Side-chain changes in an antibody Fv against an AsnC/Lrp domain protein

The target was the transcription regulator AsnC/Lrp ligand binding domain-containing protein from unclassified Theionarchaea.

Target sequence, possibly a single domain: MNYYFMLYAYILLTVRIGMLKQVLDQVKSMEEVVTAEAITGPYDMIVYVAVDGLTQLTDTLLHKIGKVDGITETLTLVAVEL

Starting Fv, numbered sequentially along each chain: VH: QVQLQESGPGLVKPSETLSLTCTVSGFIDRHLPYHWVRQAPGKGLEWLGVIRLKGKTLYNTPFTSRLTISVDTSKNQFSLKLSSVTAADTAVYYCARDEFNAIDHWGQGTLVTVSS VL: EIVLTQSPDFQSVTPKEKVTITCRASQSVSSRLHWYQQKPDQSPKLLIKHASTLQSGIPSRFSGSGSGTDFTLTINSLEAEDAATYYCQQTLSVPLTFGQGTKLEIK

Predicted complex (target, then binder):
Amino acid sequence: MNYYFMLYAYILLTVRIGMLKQVLDQVKSMEEVVTAEAITGPYDMIVYVAVDGLTQLTDTLLHKIGKVDGITETLTLVAVEL
Amino acid sequence: QVQLQESGPGLVKPSETLSLTCTVSGFIDRHLPYHWVRQAPGKGLEWLGVIRLKGKTLYNTPFTSRLTISVDTSKNQFSLKLSSVTAADTAVYYCARDEFNAIDHWGQGTLVTVSS
Amino acid sequence: EIVLTQSPDFQSVTPKEKVTITCRASQSVSSRLHWYQQKPDQSPKLLIKHASTLQSGIPSRFSGSGSGTDFTLTINSLEAEDAATYYCQQTLSVPLTFGQGTKLEIK
Repeated sequence: MNYYFMLYAYILLTVRIGMLKQVLDQVKSMEEVVTAEAITGPYDMIVYVAVDGLTQLTDTLLHKIGKVDGITETLTLVAVEL
Repeated sequence: QVQLQESGPGLVKPSETLSLTCTVSGFIDRHLPYHWVRQAPGKGLEWLGVIRLKGKTLYNTPFTSRLTISVDTSKNQFSLKLSSVTAADTAVYYCARDEFNAIDHWGQGTLVTVSS
Repeated sequence: EIVLTQSPDFQSVTPKEKVTITCRASQSVSSRLHWYQQKPDQSPKLLIKHASTLQSGIPSRFSGSGSGTDFTLTINSLEAEDAATYYCQQTLSVPLTFGQGTKLEIK
């Protein structure tokens, strides 16, 4: 079956001290990234992504986000369609 | 509020290429899907195709050899080209945007007549 | 390809009556079914998304129900401005498909 499915998710990041701008610039350059902002609180950055379902979400997490030097933790929150 | 507006020639000769442009107010959100849908006079709605992430396109099966959908984000436009048209391609053509897998914004539609 | 069959094709209805339109899918579309209203010489307008979610700005007399293969659009108390053609659409799989339409007229 050729599924038609757009998946939207937020990715919360923690970032090593001194690397926030560098990480923000790299993340903003990714095709899947709709927005990215530095934030306050327990996480340093929030990233909003749009992808072609779970396979591309996993690929984005492992092969794009996971390759950025300076990211120390990630938490992925899949947006609910309402 | 996003608004979409179709533009292009209203008359196209048989065997030629139908070419339409959809202009999106503000900016094209390259992360949302943008669709083309048509409606022959007095008939129902027919989905033609969609363009989304990284310029990825999906087309309705009868159109895979004739249809090209493209985007120019610098002009806030996406386009439809349908080659080798016949009278059966006479229709109102709509551009549309979807969010969360539902088409929530439609253009006004433009009638294209295929006639010699 | 998933075929959507609407019933009825046409209905003439007295104002203030309840109207029910059905959409049957040739195979399960889960809840990825949407309803549109199209008035003469206008573009379609989204009424109900994801089977049962009312689109912002749509009057509460419109409602949707169902999942899988059998779906219903309901207009609880028909108003004159509801004279239109109604379409269901599935977005589970490519190609995206519409039902053939149901035309409502006011008696």

All structures and binding effects were predicted rather than measured, and may be mistaken.

1. The first round changed R to T at VH position 52 and S to E at VL position 93. The arginine had lain against target M6 and formed a salt bridge with target D52, while the serine had touched target M1. The variant ranked higher than the start and became the baseline. VH T52 only grazed target M6, VL E93 rested on target Y3, and VH V50 reached target Y4. Target D52 lost its salt bridges to both VH 52 and VH K56, so packing against the tyrosines may have mattered more than those charge pairs.

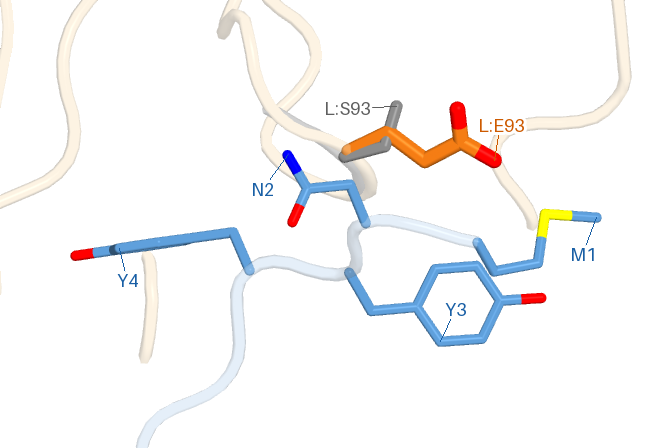
S to E at VL position 93, with the old side chain gray, the new one orange and target M1 to Y4 blue. Here and below, any dashes link polar atoms that lie close in one sampled model; the description keeps to bonds found in a majority of the models.

2. In VL, T to G at position 91 accompanied E to R at position 93. The threonine had brushed target Y4, and the glutamate had rested on target Y3. The predicted effect was negative, and neither change was kept. No reliable pose emerged to explain this, although glycine could have loosened CDR-L3, or the reversed charge could have been unfavorable.

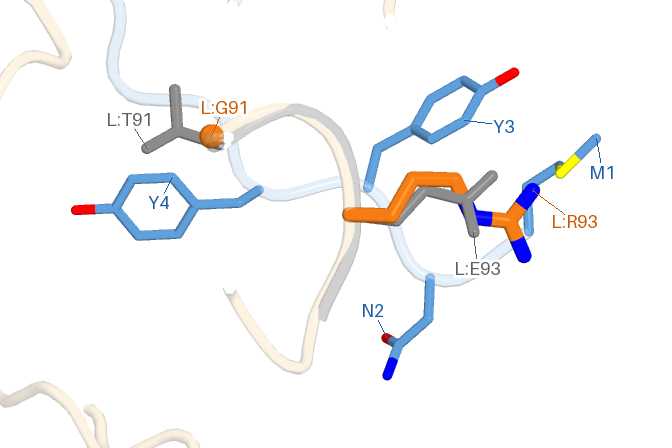
T to G at VL position 91 and E to R at VL position 93, beside target M1 to Y4.

3. A single change, D to M at VH position 29, replaced an aspartate lying against target V34. This design was predicted to bind better and was carried forward. The methionine scarcely reached target E31, but the pose shifted, and VH R30 gained hydrogen bonds to the backbone of target K28, M30 and V33. Bonds from VH H31 to the target E31 backbone and from VH H35 to target Y4 were lost. The benefit was probably indirect, arising from the resettling of CDR-H1.

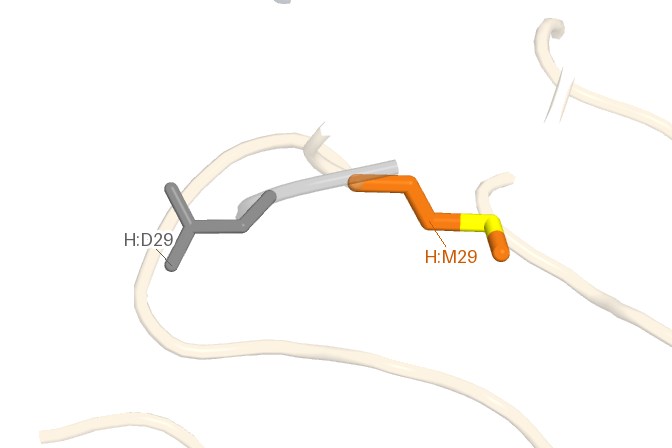
D to M at VH position 29, with no target residue near enough to draw.

4. Two VH changes followed: P to N at position 33 and K to E at position 56. The proline had contacted target F5 and M6, and the lysine had lain along target F5 and bonded to its backbone. The pair ranked far lower and was dropped. The Fv could not be placed with confidence. Losing proline's rigid, nonpolar ring or lysine's hydrogen-bond donor might each have been responsible.

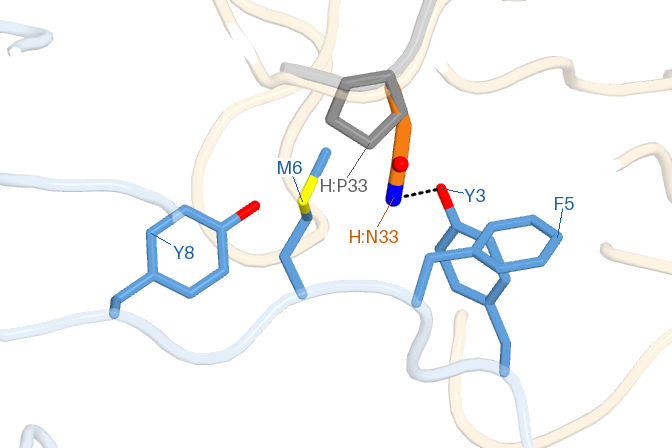
P to N at VH position 33, near target Y3, F5, M6 and Y8.

5. This round combined R to T at VL position 32 with H to Y at VL position 50. The arginine had formed a salt bridge with target E81 and bonded to the target Y3 backbone, while the histidine had lightly touched the same glutamate. Predicted binding was much worse, so the baseline stood. No dependable complex was obtained. Short, neutral threonine could not have preserved the salt bridge, though crowding by the tyrosine was also possible.

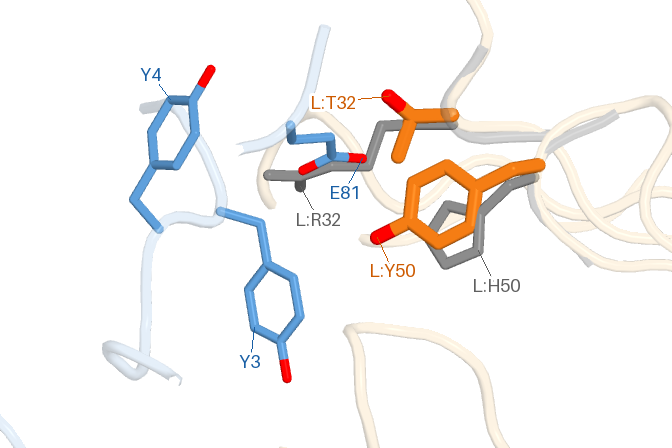
R to T at VL position 32 and H to Y at VL position 50, with target Y3, Y4 and E81.

6. K to I at VH position 56 was paired with L to S at VL position 92. The lysine had contacted target F5 and bonded to its backbone, and the leucine had shared a backbone hydrogen bond with target Y3. The variant ranked lower and was set aside. VH I56 still touched target F5, and VL S92 kept the backbone bond. Although contacts appeared elsewhere, the lysine's hydrogen bond disappeared, as did that from VL R32 to target Y3, which may have accounted for the decline.

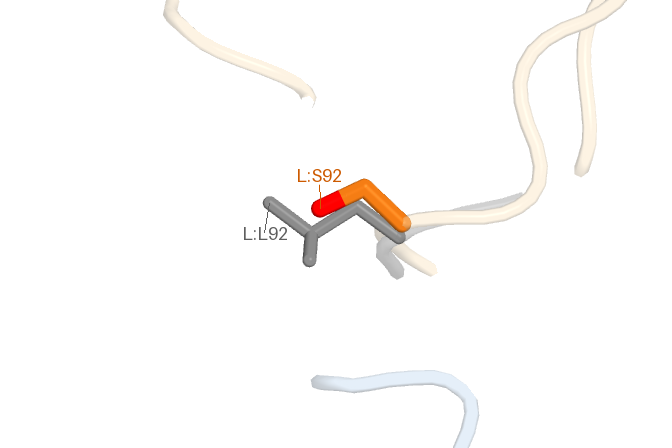
L to S at VL position 92, with no target residue within drawing distance.

7. Neighboring VL residues were changed, T to M at position 91 and L to V at position 92. The threonine had grazed target Y3, to which the leucine had bonded backbone to backbone. The predicted effect was roughly neutral, leaving the baseline in place. VL M91 now leaned on target Y4, and the backbone bond of VL V92 moved there too, while several VH contacts with target F5 vanished. The target's N-terminal loop seemed to have adopted another, comparable arrangement.

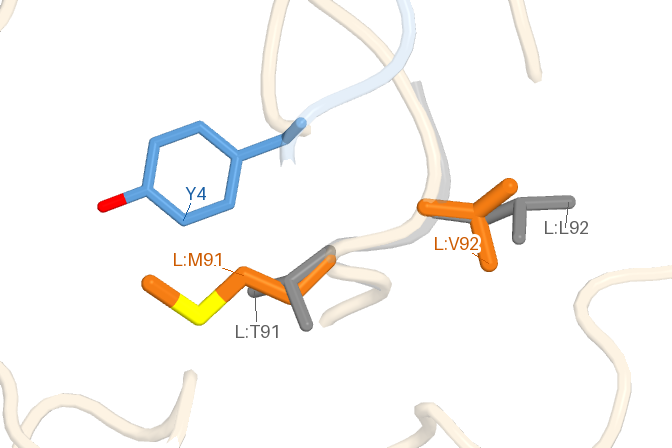
T to M at VL position 91 and L to V at VL position 92, beside target Y4.

8. In VH, H to A at position 31 came with L to H at position 53. The original histidine had touched target E31 and E32 and hydrogen-bonded to target E31 and Q56, and the leucine had also lain against target E31. The predicted effect was positive, and both changes entered the baseline. In a shifted pose, VH A31 kept a backbone bond to target E31 and fitted against target E32 and V34, while VH H53 bonded to the target A50 backbone. VH H35 regained its bond to target Y4, and VH R30 exchanged its backbone partners for target S29. The smaller residue may have eased the fit as the polar one added an anchor, but their contributions were not separated.

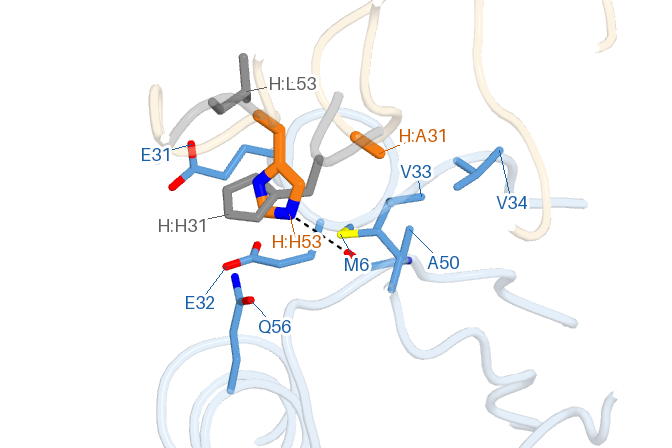
H to A at VH position 31 and L to H at VH position 53, with target E31, E32, V34 and A50.

9. R to S at VH position 30 was tested with F to E at VH position 100. The arginine had bonded to the target S29 backbone and touched target E31, and the phenylalanine had sat against target Y8, A79 and E81. This design was predicted to bind far worse and was discarded. It gave no trustworthy pose. Plausibly, the glutamate removed aromatic packing and repelled target E81, while serine lacked arginine's reach.

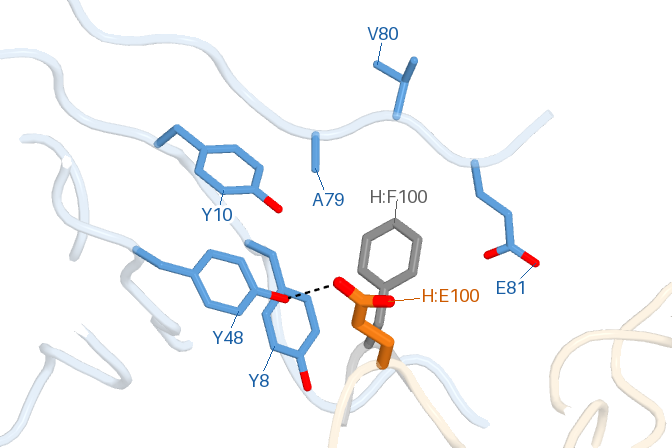
F to E at VH position 100, among target Y8, Y48, A79 and E81.

10. The only change was N to P at VH position 101, where the asparagine had hydrogen-bonded to target E81 and the target M6 backbone. The predicted effect was strongly negative, and the asparagine stayed. Although the binding mode was left uncertain, the loss could be assigned to this position. Proline lacks the amide side chain that made those bonds and may also have distorted CDR-H3.

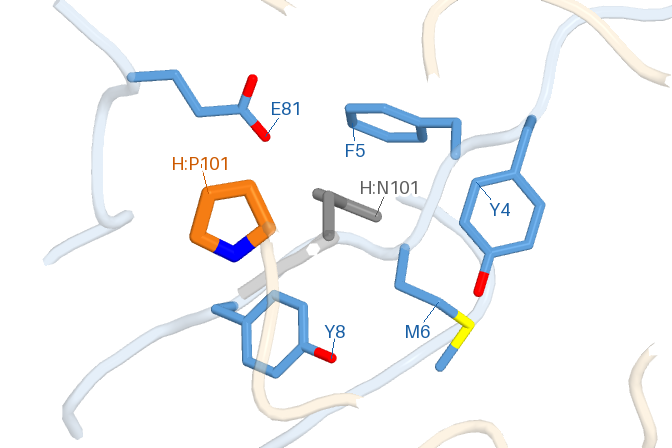
N to P at VH position 101, near target M6, Y8 and E81.

11. R to H at VH position 30 was joined by L to Y at VL position 96. The arginine had engaged target E31 and the target S29 backbone, and the leucine had pressed against target Y4. Ranking far lower, the variant was not retained. No convincing pose was found. Histidine may have been too short for the backbone bond, or tyrosine too bulky beside target Y4.

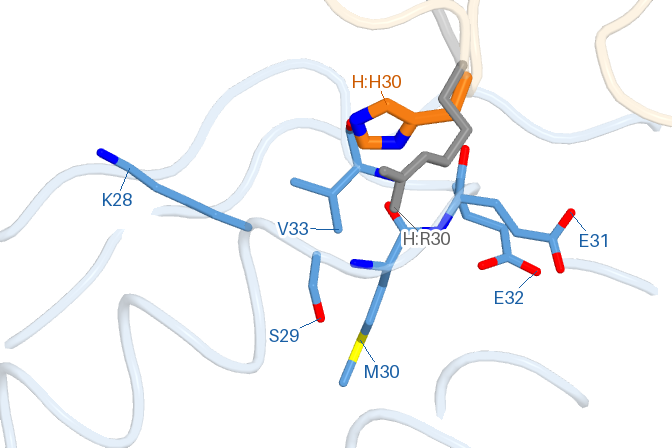
R to H at VH position 30, alongside target K28 to V33.

12. H to N at VH position 53 replaced the histidine that had bonded to the target A50 backbone. The two designs ranked about equally, and the baseline kept histidine. Asparagine made the same bond, with some contacts traded elsewhere, suggesting that hydrogen bonding mattered more here than the ring.

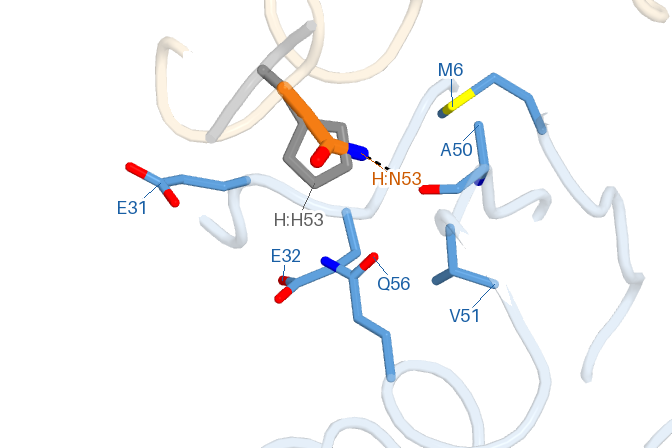
H to N at VH position 53, near target E31, E32, A50 and V51.

13. Within VH, L to F at position 32 was combined with H to L at position 53. The original leucine had contacted target Y8 and V34, and the histidine had bonded to the target A50 backbone. Predicted binding fell sharply, and the baseline was unchanged. The complex could not be modelled reliably. Leucine at VH 53 gave up a hydrogen bond but had been tolerated in earlier designs, making crowding by VH F32 a reasonable, unproven explanation.

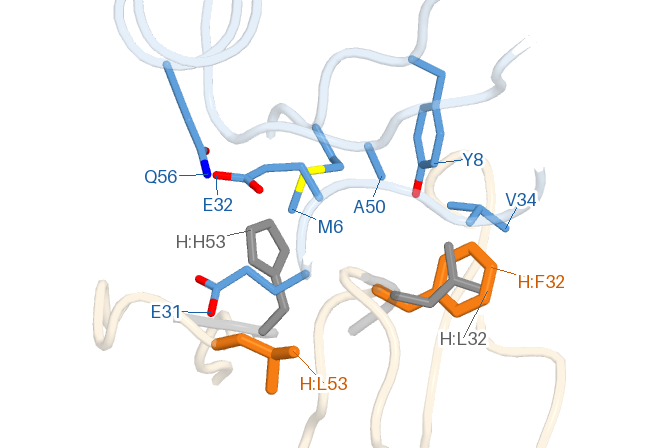
L to F at VH position 32 and H to L at VH position 53, with target Y8, V34 and A50.

14. This round introduced L to Y at VH position 58 and D to Y at VH position 98. The leucine had skimmed target N2 and Y4, while the aspartate had both touched and hydrogen-bonded to target Y4. The result ranked much lower, and both changes were dropped. With no credible pose, the cause remained uncertain, but the added rings may have obstructed the space for target Y4 while removing its carboxylate partner.

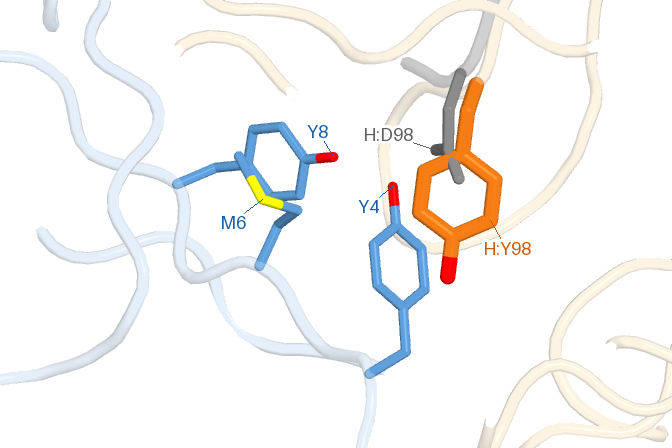
D to Y at VH position 98, beside target Y4, M6 and Y8.

15. K to T at VH position 54 accompanied E to I at VL position 93. The lysine had formed a salt bridge with target E32 and touched target Q56, and the glutamate had rested on target Y3. The variant was predicted to bind better and became the baseline. VH T54 had no persistent target contact, whereas VL I93 covered both target M1 and Y3, and VH R30 regained a bond to the target K28 backbone. Broader nonpolar packing may have outweighed the lost salt bridge, though neither change was tested alone.

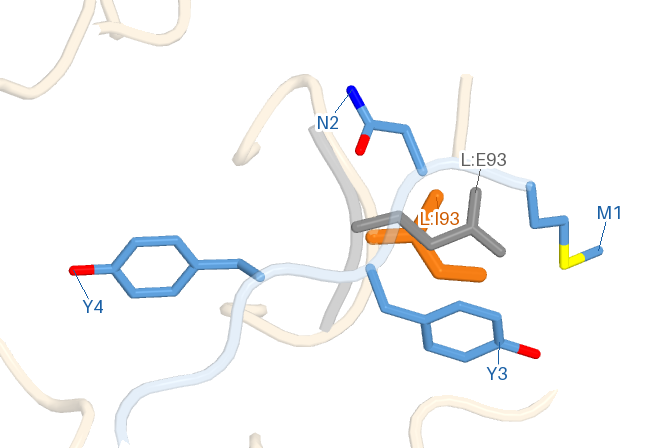
E to I at VL position 93, alongside target M1 to Y4.

The design from round 15 was the best overall and ranked far higher than the start, with moderate confidence in its predicted interface. It carried M29, A31, T52, H53 and T54 in VH, and I93 in VL.

Final sequence: VH: QVQLQESGPGLVKPSETLSLTCTVSGFIMRALPYHWVRQAPGKGLEWLGVITHTGKTLYNTPFTSRLTISVDTSKNQFSLKLSSVTAADTAVYYCARDEFNAIDHWGQGTLVTVSS VL: EIVLTQSPDFQSVTPKEKVTITCRASQSVSSRLHWYQQKPDQSPKLLIKHASTLQSGIPSRFSGSGSGTDFTLTINSLEAEDAATYYCQQTLIVPLTFGQGTKLEIK

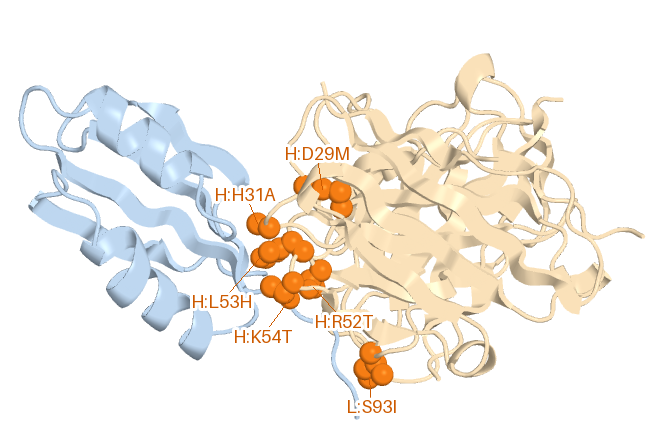
The final complex, with the target pale blue, the Fv pale orange and side chains that differed from the start as orange spheres.

The predictions favored a binder that held the target's N-terminal loop. Target Y4 was surrounded by hydrogen-bonding VH H35 and D98 and aliphatic VH V50, VL V94 and VL L96. VL 92 and 94 supplied backbone bonds, and a nonpolar residue at VL 93 suited target M1 and Y3. Around target Y8 and E81, the preferred arrangement had an aromatic ring at VH 100, an amide at VH 101 and a positive charge at VL 32. Along target K28 to V34, it had a long hydrogen-bond donor at VH 30, a small residue at VH 31 and leucine at VH 32. Nearby, proline at VH 33 met target M6, and histidine or asparagine served at VH 53.

Salt bridges to target E32 and D52 appeared dispensable. The clearest change to avoid was proline at VH 101. On the weaker evidence of paired changes, the predictions also disfavored large rings at VH 32, VH 98 and VL 96, an acid at VH 100, glycine at VL 91, and the loss of VH R30, VH P33 or VL R32.